Predicted effects of mutations in a minibinder against a Brassica strictosidine synthase domain protein

The target is a strictosidine synthase conserved region domain-containing protein from Brassica.

Target sequence: MFTIGYECSDVLKAVASKDASGKLFKYDPSKRVVTVLLEGLSGSAGCAASSDGSFVLVSQFIKSNIKRYWIKGSKAGTSEDFTNAVSNPDNIKRIGSSGNFWVASVVNTATGPTNPSAVKINSDGRVLQTISVKDKFGDTLVSEVNEFEGRLYVGTLSGPFAGIIDL

Starting binder sequence: GVLFFGSFSWLLFIKKLPDTKEENTLNFTRVTPTNIKEFYKKVRDHYKEELKFVKENNFPVSDEYIQSLKDIIKEAEEKIAQ

Predicted structure:
Amino acid sequence: MFTIGYECSDVLKAVASKDASGKLFKYDPSKRVVTVLLEGLSGSAGCAASSDGSFVLVSQFIKSNIKRYWIKGSKAGTSEDFTNAVSNPDNIKRIGSSGNFWVASVVNTATGPTNPSAVKINSDGRVLQTISVKDKFGDTLVSEVNEFEGRLYVGTLSGPFAGIIDL
Amino acid sequence: GVLFFGSFSWLLFIKKLPDTKEENTLNFTRVTPTNIKEFYKKVRDHYKEELKFVKENNFPVSDEYIQSLKDIIKEAEEKIAQ
């Protein structure tokens, strides 16, 4: 799952690595300039920019942590732990302009993933809702959860399929 | 082999595929590409472009990241050949 790059926005990209060498980049396509914004990310598996562009969230799957990097405002250029409330977070998806995000979550164990879930969090890092998908997908990696027009679109690593859950 | 859909937007693949099949149960729908080879060709091409992009623009990525992209491409190529 863990070693894939993500487009957080038009100019922000995160790359993952199991060995804590994951990074968040800013890329200026007009000048072809790459700037490293964050380093040392552990199993960075997803990222999402806030609707107003003031920050980006980056998941650390291995550490069960989501970090926030500030793009605008008095904290611009700094980062902080955003939340530890989501177990083994994979991709993060912004929910329109609501200030909330869906996060794909599992409990990663020595024998494989368990308890695949869609976890909704707010802009303060608090869990608003958890939807287990175990009954439909089995114990497998849920990699992406995206809300669109009243439905959840759920991606898995188990094969070339997706699920749709009516909300 | 290992399937790497985790960090890739599955919705983008579903919306770009010309045909999918739906298997409905109560409040859950499973969506599967009807042409599996075309699905894996899109996976292969996506990660080939990523590999090219990070190399051409000199992103300071790890050897592990580069190898993971190559592994995904190889797995997709094996699926295309089946």

All structures and binding outcomes here are computed predictions, and none is an experimental measurement.

1. The binder mutation L12Y ranks about level with the starting design, which remains the running best. Neither leucine nor tyrosine holds a steady target contact from this position in the first helix, although the pose shifts.

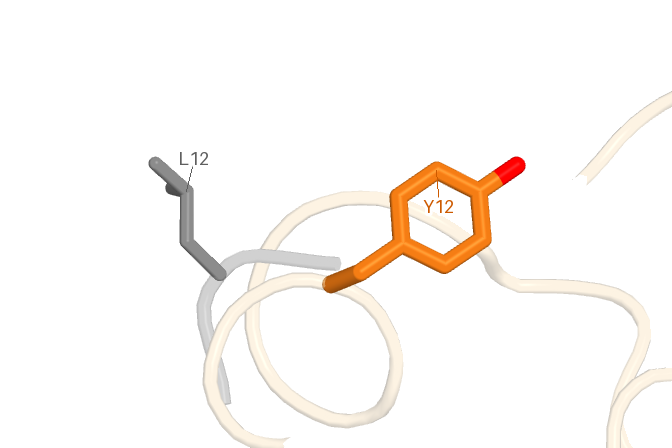
L12Y is shown with the old side chain gray and the new one orange; target residues, blue in close-ups, are too distant to appear here. Only one of the repeated predictions is pictured each time, with dashes for its possible hydrogen bonds; the discussion ignores those that don't recur across predictions.

2. F5V with Y65W is computed to be neutral and is not kept. The smaller valine gives up the loop contact that binder F5 makes with target L157. In the third helix, tryptophan lies against target K13, whereas tyrosine meets target I4 and V15. Binder W10 and E64 each lose a hydrogen bond while T25 gains one to target K136, so gains may offset losses.

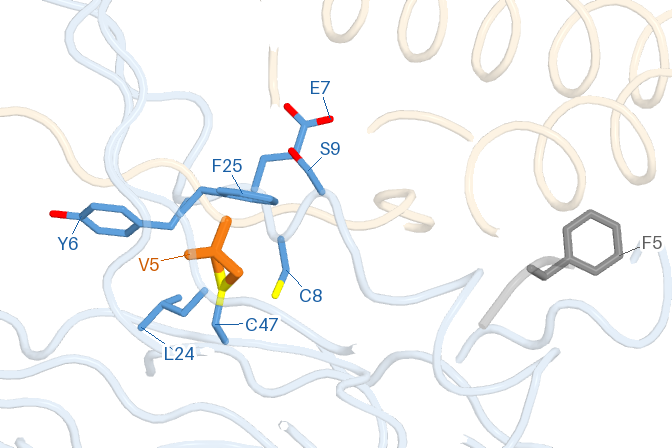
F5V is shown near target Y6, E7, C8 and S9, with the old binder overlaid on the new pose.

3. N27I with N57V ranks far worse than the running best. Binder N57, in the second helix, originally hydrogen-bonds to target Y27, which a valine side chain cannot do, while binder N27 only grazes target I164 to D166. Losing that bond is a plausible cause, but the candidate cannot be placed reliably on the target, and neither mutation is tested alone.

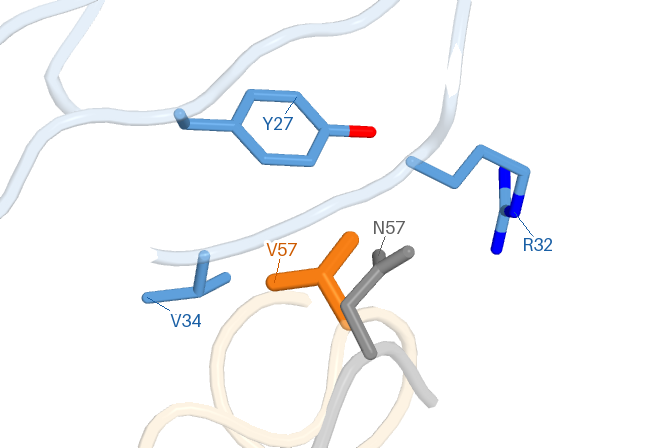
N57V is shown with target Y27, R32 and V34.

4. The predicted effect of S9L with R30P is negative. Binder position 9 loses a faint contact with target E144. Binder R30 rests against target F161, whereas proline only brushes A162 and G163. Proline restricts the backbone and lacks an amide hydrogen, so it may suit this binder strand poorly, though S9L could also contribute.

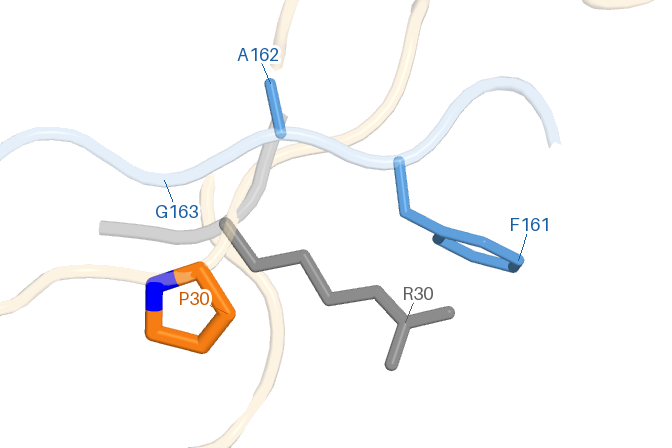
R30P is shown with target F161, A162 and G163.

5. F28L with E64G leaves predicted affinity about unchanged, and the start remains the running best. On the binder strand, leucine keeps the contacts of phenylalanine with target K136 and G163 and exchanges F137 for V133 and I165, suggesting that another hydrophobic side chain can serve here. Glycine removes the hydrogen bonds from binder E64 to target S17 and K18, but also removes a negative charge near target D19.

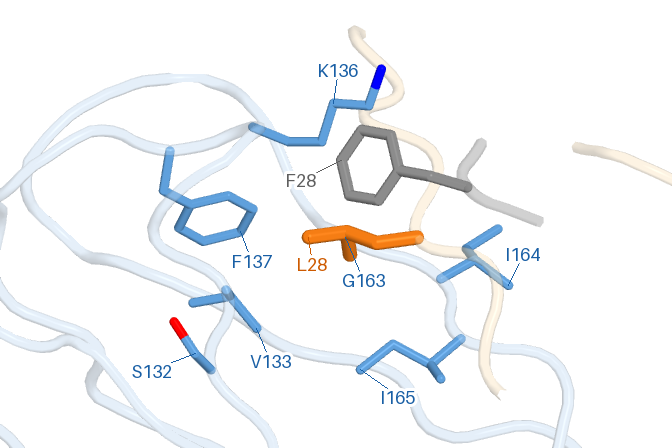
F28L is shown with target V133, K136, F137, G163 and I165.

6. L26G is computed to be favorable and gives the new running best. Binder L26, in a loop, only skims target K136, and glycine has no steady contact. Elsewhere, binder L3 comes to rest on target L157. The local contacts do not explain the gain, though glycine may let the loop adopt a less strained shape.

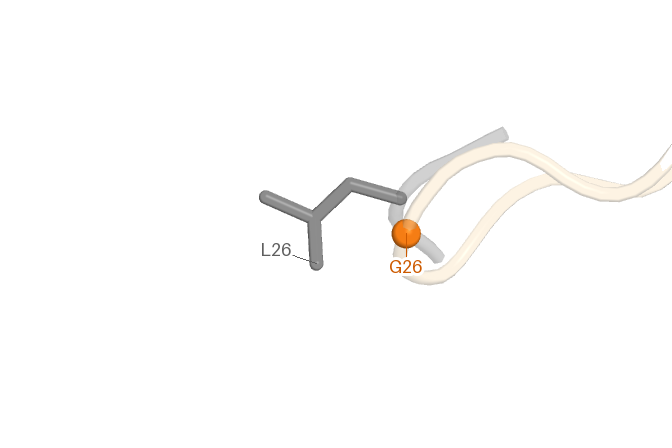
L26G is shown, with no target residue near enough to draw.

7. L3I ties with the running best and is not carried forward. The isoleucine in this binder loop loses the contact that leucine makes with target L157. That contact therefore seems to contribute little, and is unlikely to account for the benefit of L26G.

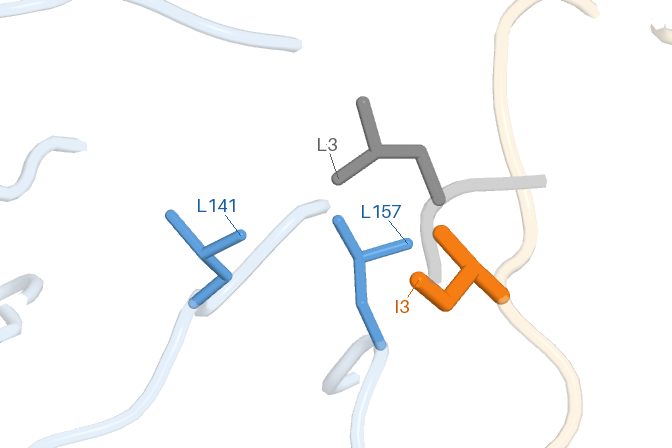
L3I is shown with target L141 and L157.

8. F39Y with F53L has no clear predicted effect and is set aside. Both positions in the binder's second helix keep their partners, target P160 for position 39 and target Y27 for position 53, while binder L3 leaves target L157. These sites appear to tolerate substitutes that still offer a nonpolar surface.

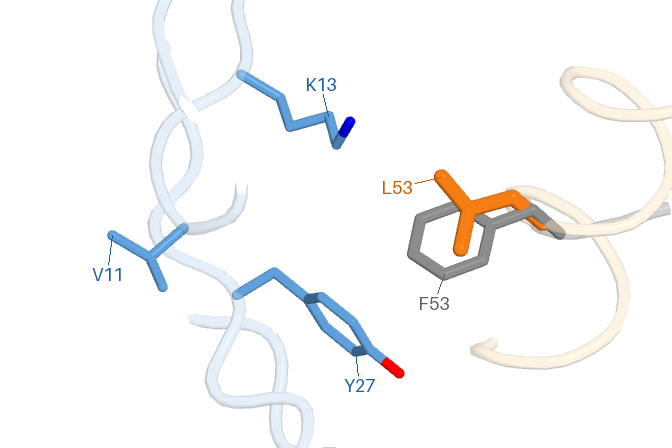
F53L is shown with target V11, K13 and Y27.

9. V2I is about equal to the running best by the score and is not retained. Near the binder's N terminus, a marginal contact with target L157 gives way to equally marginal ones with C8 and S9. In the shifted pose, binder I36 reaches target P160 and binder L3 loses target L157, with no evident net benefit.

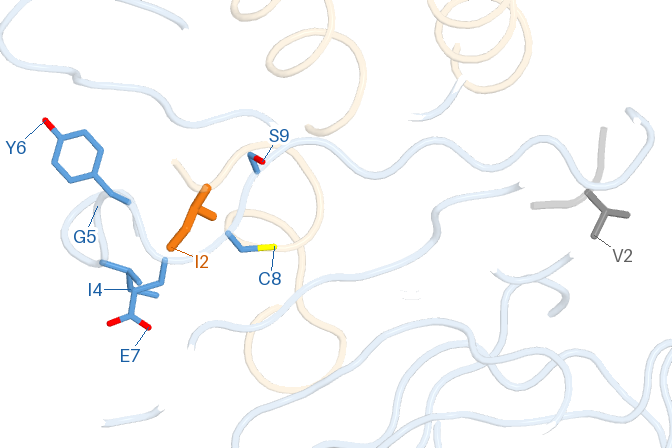
V2I is shown near target I4, C8 and S9, with the old binder overlaid on the new pose.

10. Predicted affinity decreases sharply for F4Y with R30P. Binder F4 lightly touches target A16 and L157, and tyrosine finds no steady partner. Proline again loses the contact of binder R30 with target F161, and the binder adopts a different pose. Both candidates containing R30P fare poorly, which points to the proline without isolating it.

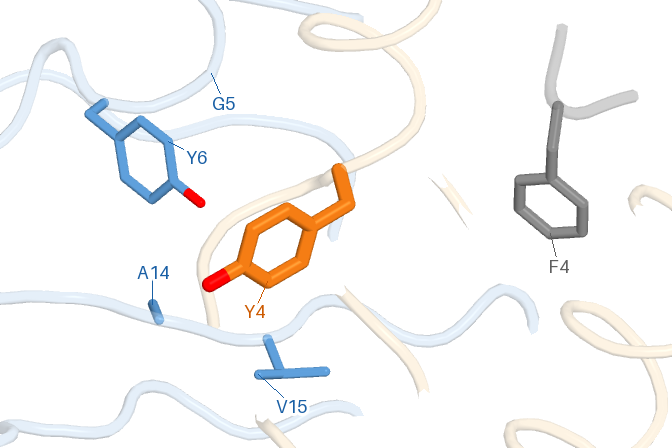
F4Y is shown near target G5, Y6, A14 and V15, with the old binder overlaid on the new pose.

11. V2F with L12Y ranks far better and becomes the running best, with L26G retained. Binder F2 lies against target I4, a nonpolar contact that the shorter valine does not make, while binder Y12 just reaches target E144. As the pose shifts, binder S7 gains hydrogen bonds to target A45, D90 and N91. Binder L3 releases target L157, and binder P33 and F39 release target P160. Since L12Y alone is neutral in candidate 1, V2F is the likelier driver, although the backgrounds differ and the mutations may cooperate.

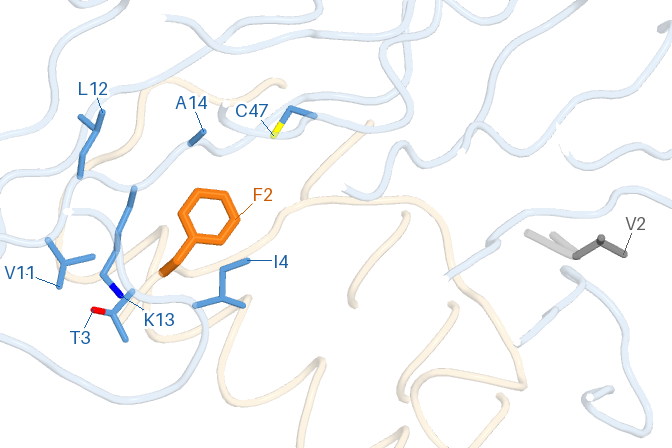
V2F is shown near target T3, I4, K13 and A14, with the old binder overlaid on the new pose.

12. N27E with E64R is computed to be unfavorable. Binder position 27 keeps its backbone hydrogen bond to target D166, but now sets an acidic side chain against that aspartate. Binder R64 replaces a like-charge pairing with a salt bridge to target D19. Repulsion at target D166 may outweigh the new bridge, though the paired mutations leave this uncertain.

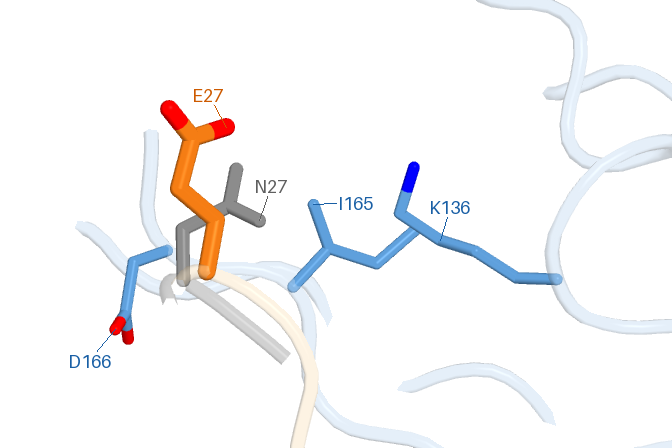
N27E is shown with target K136, I165 and D166.

13. F2N is inferior to the running best by the score. The polar asparagine leaves target I4 and instead meets the target's own F2. Binder S7 also loses its hydrogen bond to target D90, and a bond from binder W10 moves from the target backbone at S158 to G159. Together with the neutral V2I, this suggests that position 2 benefits from a side chain that is both large and nonpolar.

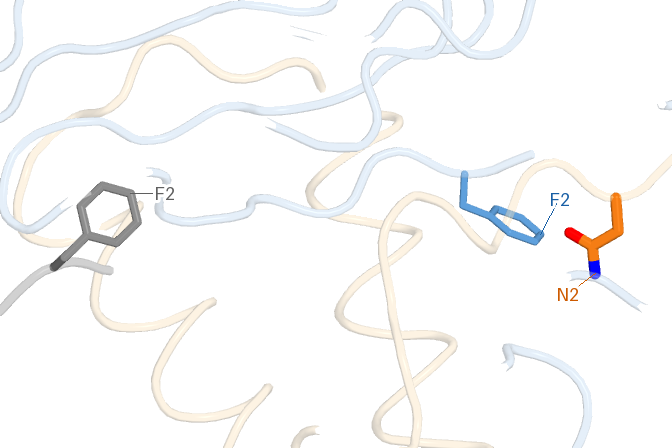
Binder F2N is shown beside target F2, with the old binder overlaid on the new pose.

14. For W10V with V31K, predicted affinity decreases. Valine at binder position 10 keeps the backbone bond to target T156, but loses the tryptophan's hydrogen bond to S158 and its coverage of the target loop from S158 to P160. Binder K31 preserves the contacts of valine with target A162 and I164. Removal of the indole ring is the more visible loss, but a charge beside target I164 may also carry a cost.

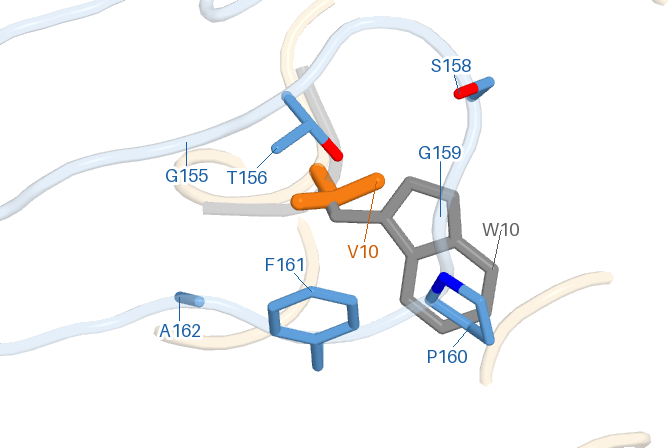
W10V is shown with target T156, S158, G159 and P160.

15. The predicted effect of V31F is strongly negative. Phenylalanine retains the backbone bond to target A162 and the contact with I164, so its immediate partners do not explain the result. The pose shifts, however, and binder W10 loses its hold on target S158. The ring may be too bulky for this strand position, displacing other parts of the interface.

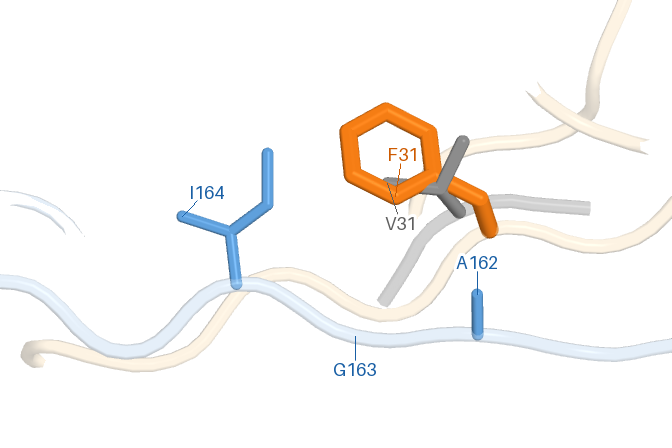
V31F is shown with target A162, G163 and I164.

16. R30E ranks far worse than the running best. Glutamate still lies against target F161, but binder S7 loses its bond to target D90, and binder W10 switches a hydrogen bond from target S158 to L157. A long cationic side chain generally suits an aromatic ring better than a carboxylate does. A preference for arginine would also fit the results with R30P, although that reason remains an inference.

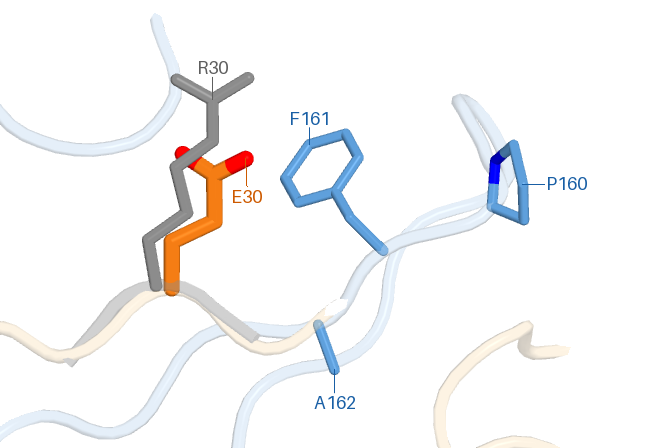
R30E is shown with target P160, F161 and A162.

17. S7Y is computed to be unfavorable. The serine in this binder loop bonds to target A45 and N91 through its backbone and to D90 through its hydroxyl. Tyrosine makes none of these bonds, and neighboring binder F8 loses its own to target S143. The ring probably prevents the loop from seating closely, and new contacts from binder F5 to target G43 and F61 do not make up the difference.

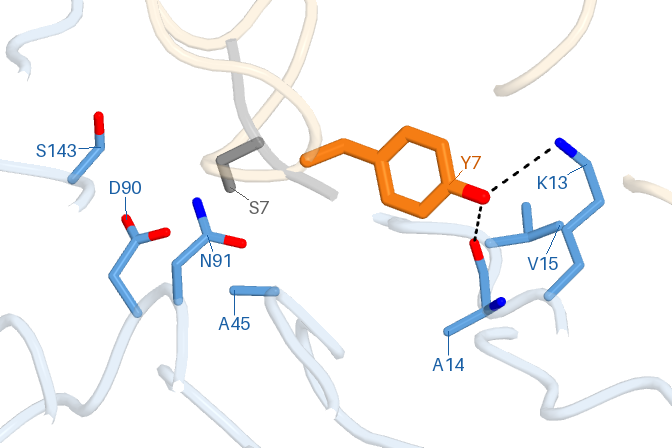
S7Y is shown with target A45, D90, N91 and S143.

18. F28M with E50A is far inferior by the score. Methionine on the binder strand keeps target K136, F137 and G163 but loses I165, which leucine reaches in candidate 5. Backbone bonds from binder N27 to target D166 and from binder W10 to target T156 also disappear. Binder position 50 has no steady target contact before or after, so F28M is the more direct suspect, but an effect of E50A through the second helix cannot be excluded.

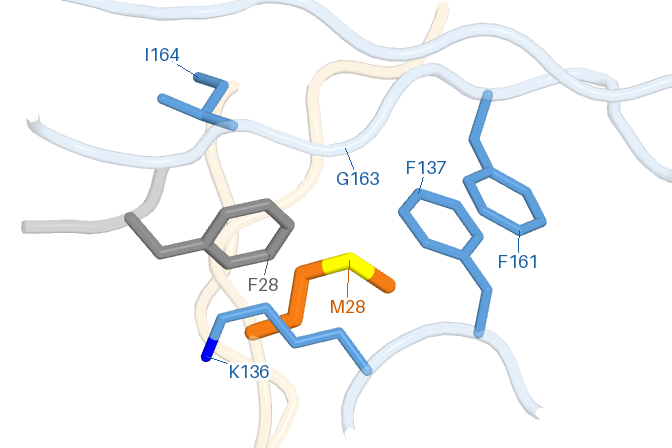
F28M is shown near target K136, F137 and G163, with the old binder overlaid on the new pose.

The best design overall is candidate 11, which carries V2F, L12Y and L26G. It ranks far better than the start, and its interface is predicted with confidence.

Final binder sequence: GFLFFGSFSWLYFIKKLPDTKEENTGNFTRVTPTNIKEFYKKVRDHYKEELKFVKENNFPVSDEYIQSLKDIIKEAEEKIAQ

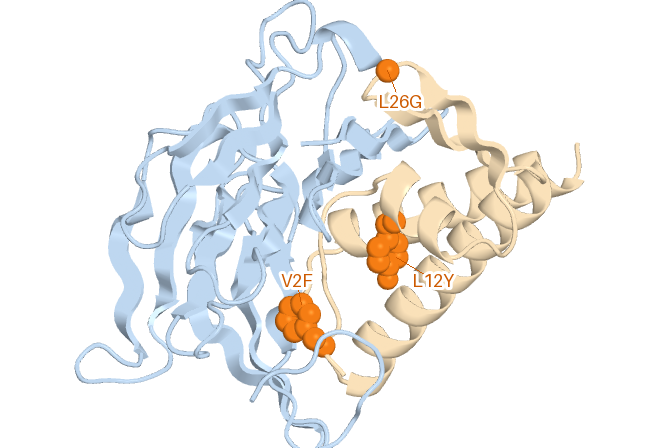
The final complex is shown with the target pale blue, the binder pale orange and the side chains that differ from the start as orange spheres.

The predictions favor a binder whose residues 27, 29 and 31 pair through the backbone with target D166, I164 and A162. Along this stretch, they prefer a hydrophobic side chain at position 28 that reaches target I165, arginine at 30 against target F161, and compact valine at 31. Nearer the binder's N terminus, they favor phenylalanine at 2 against target I4, small polar serine at 7 beside target D90, and tryptophan at 10 over target S158 to P160. Glycine is preferred to leucine at binder position 26. Binder F53, N57 and F59 to V61 cover a further patch around target F25 and Y27, combining nonpolar contacts with the asparagine's hydrogen bonds.

The predictions disfavor bulky rings at binder positions 7 and 31, glutamate at 30 and asparagine at 2. Paired mutations also argue, less directly, against proline at 30, methionine at 28, valine at 10 or 57, and an acidic residue at 27 next to target D166.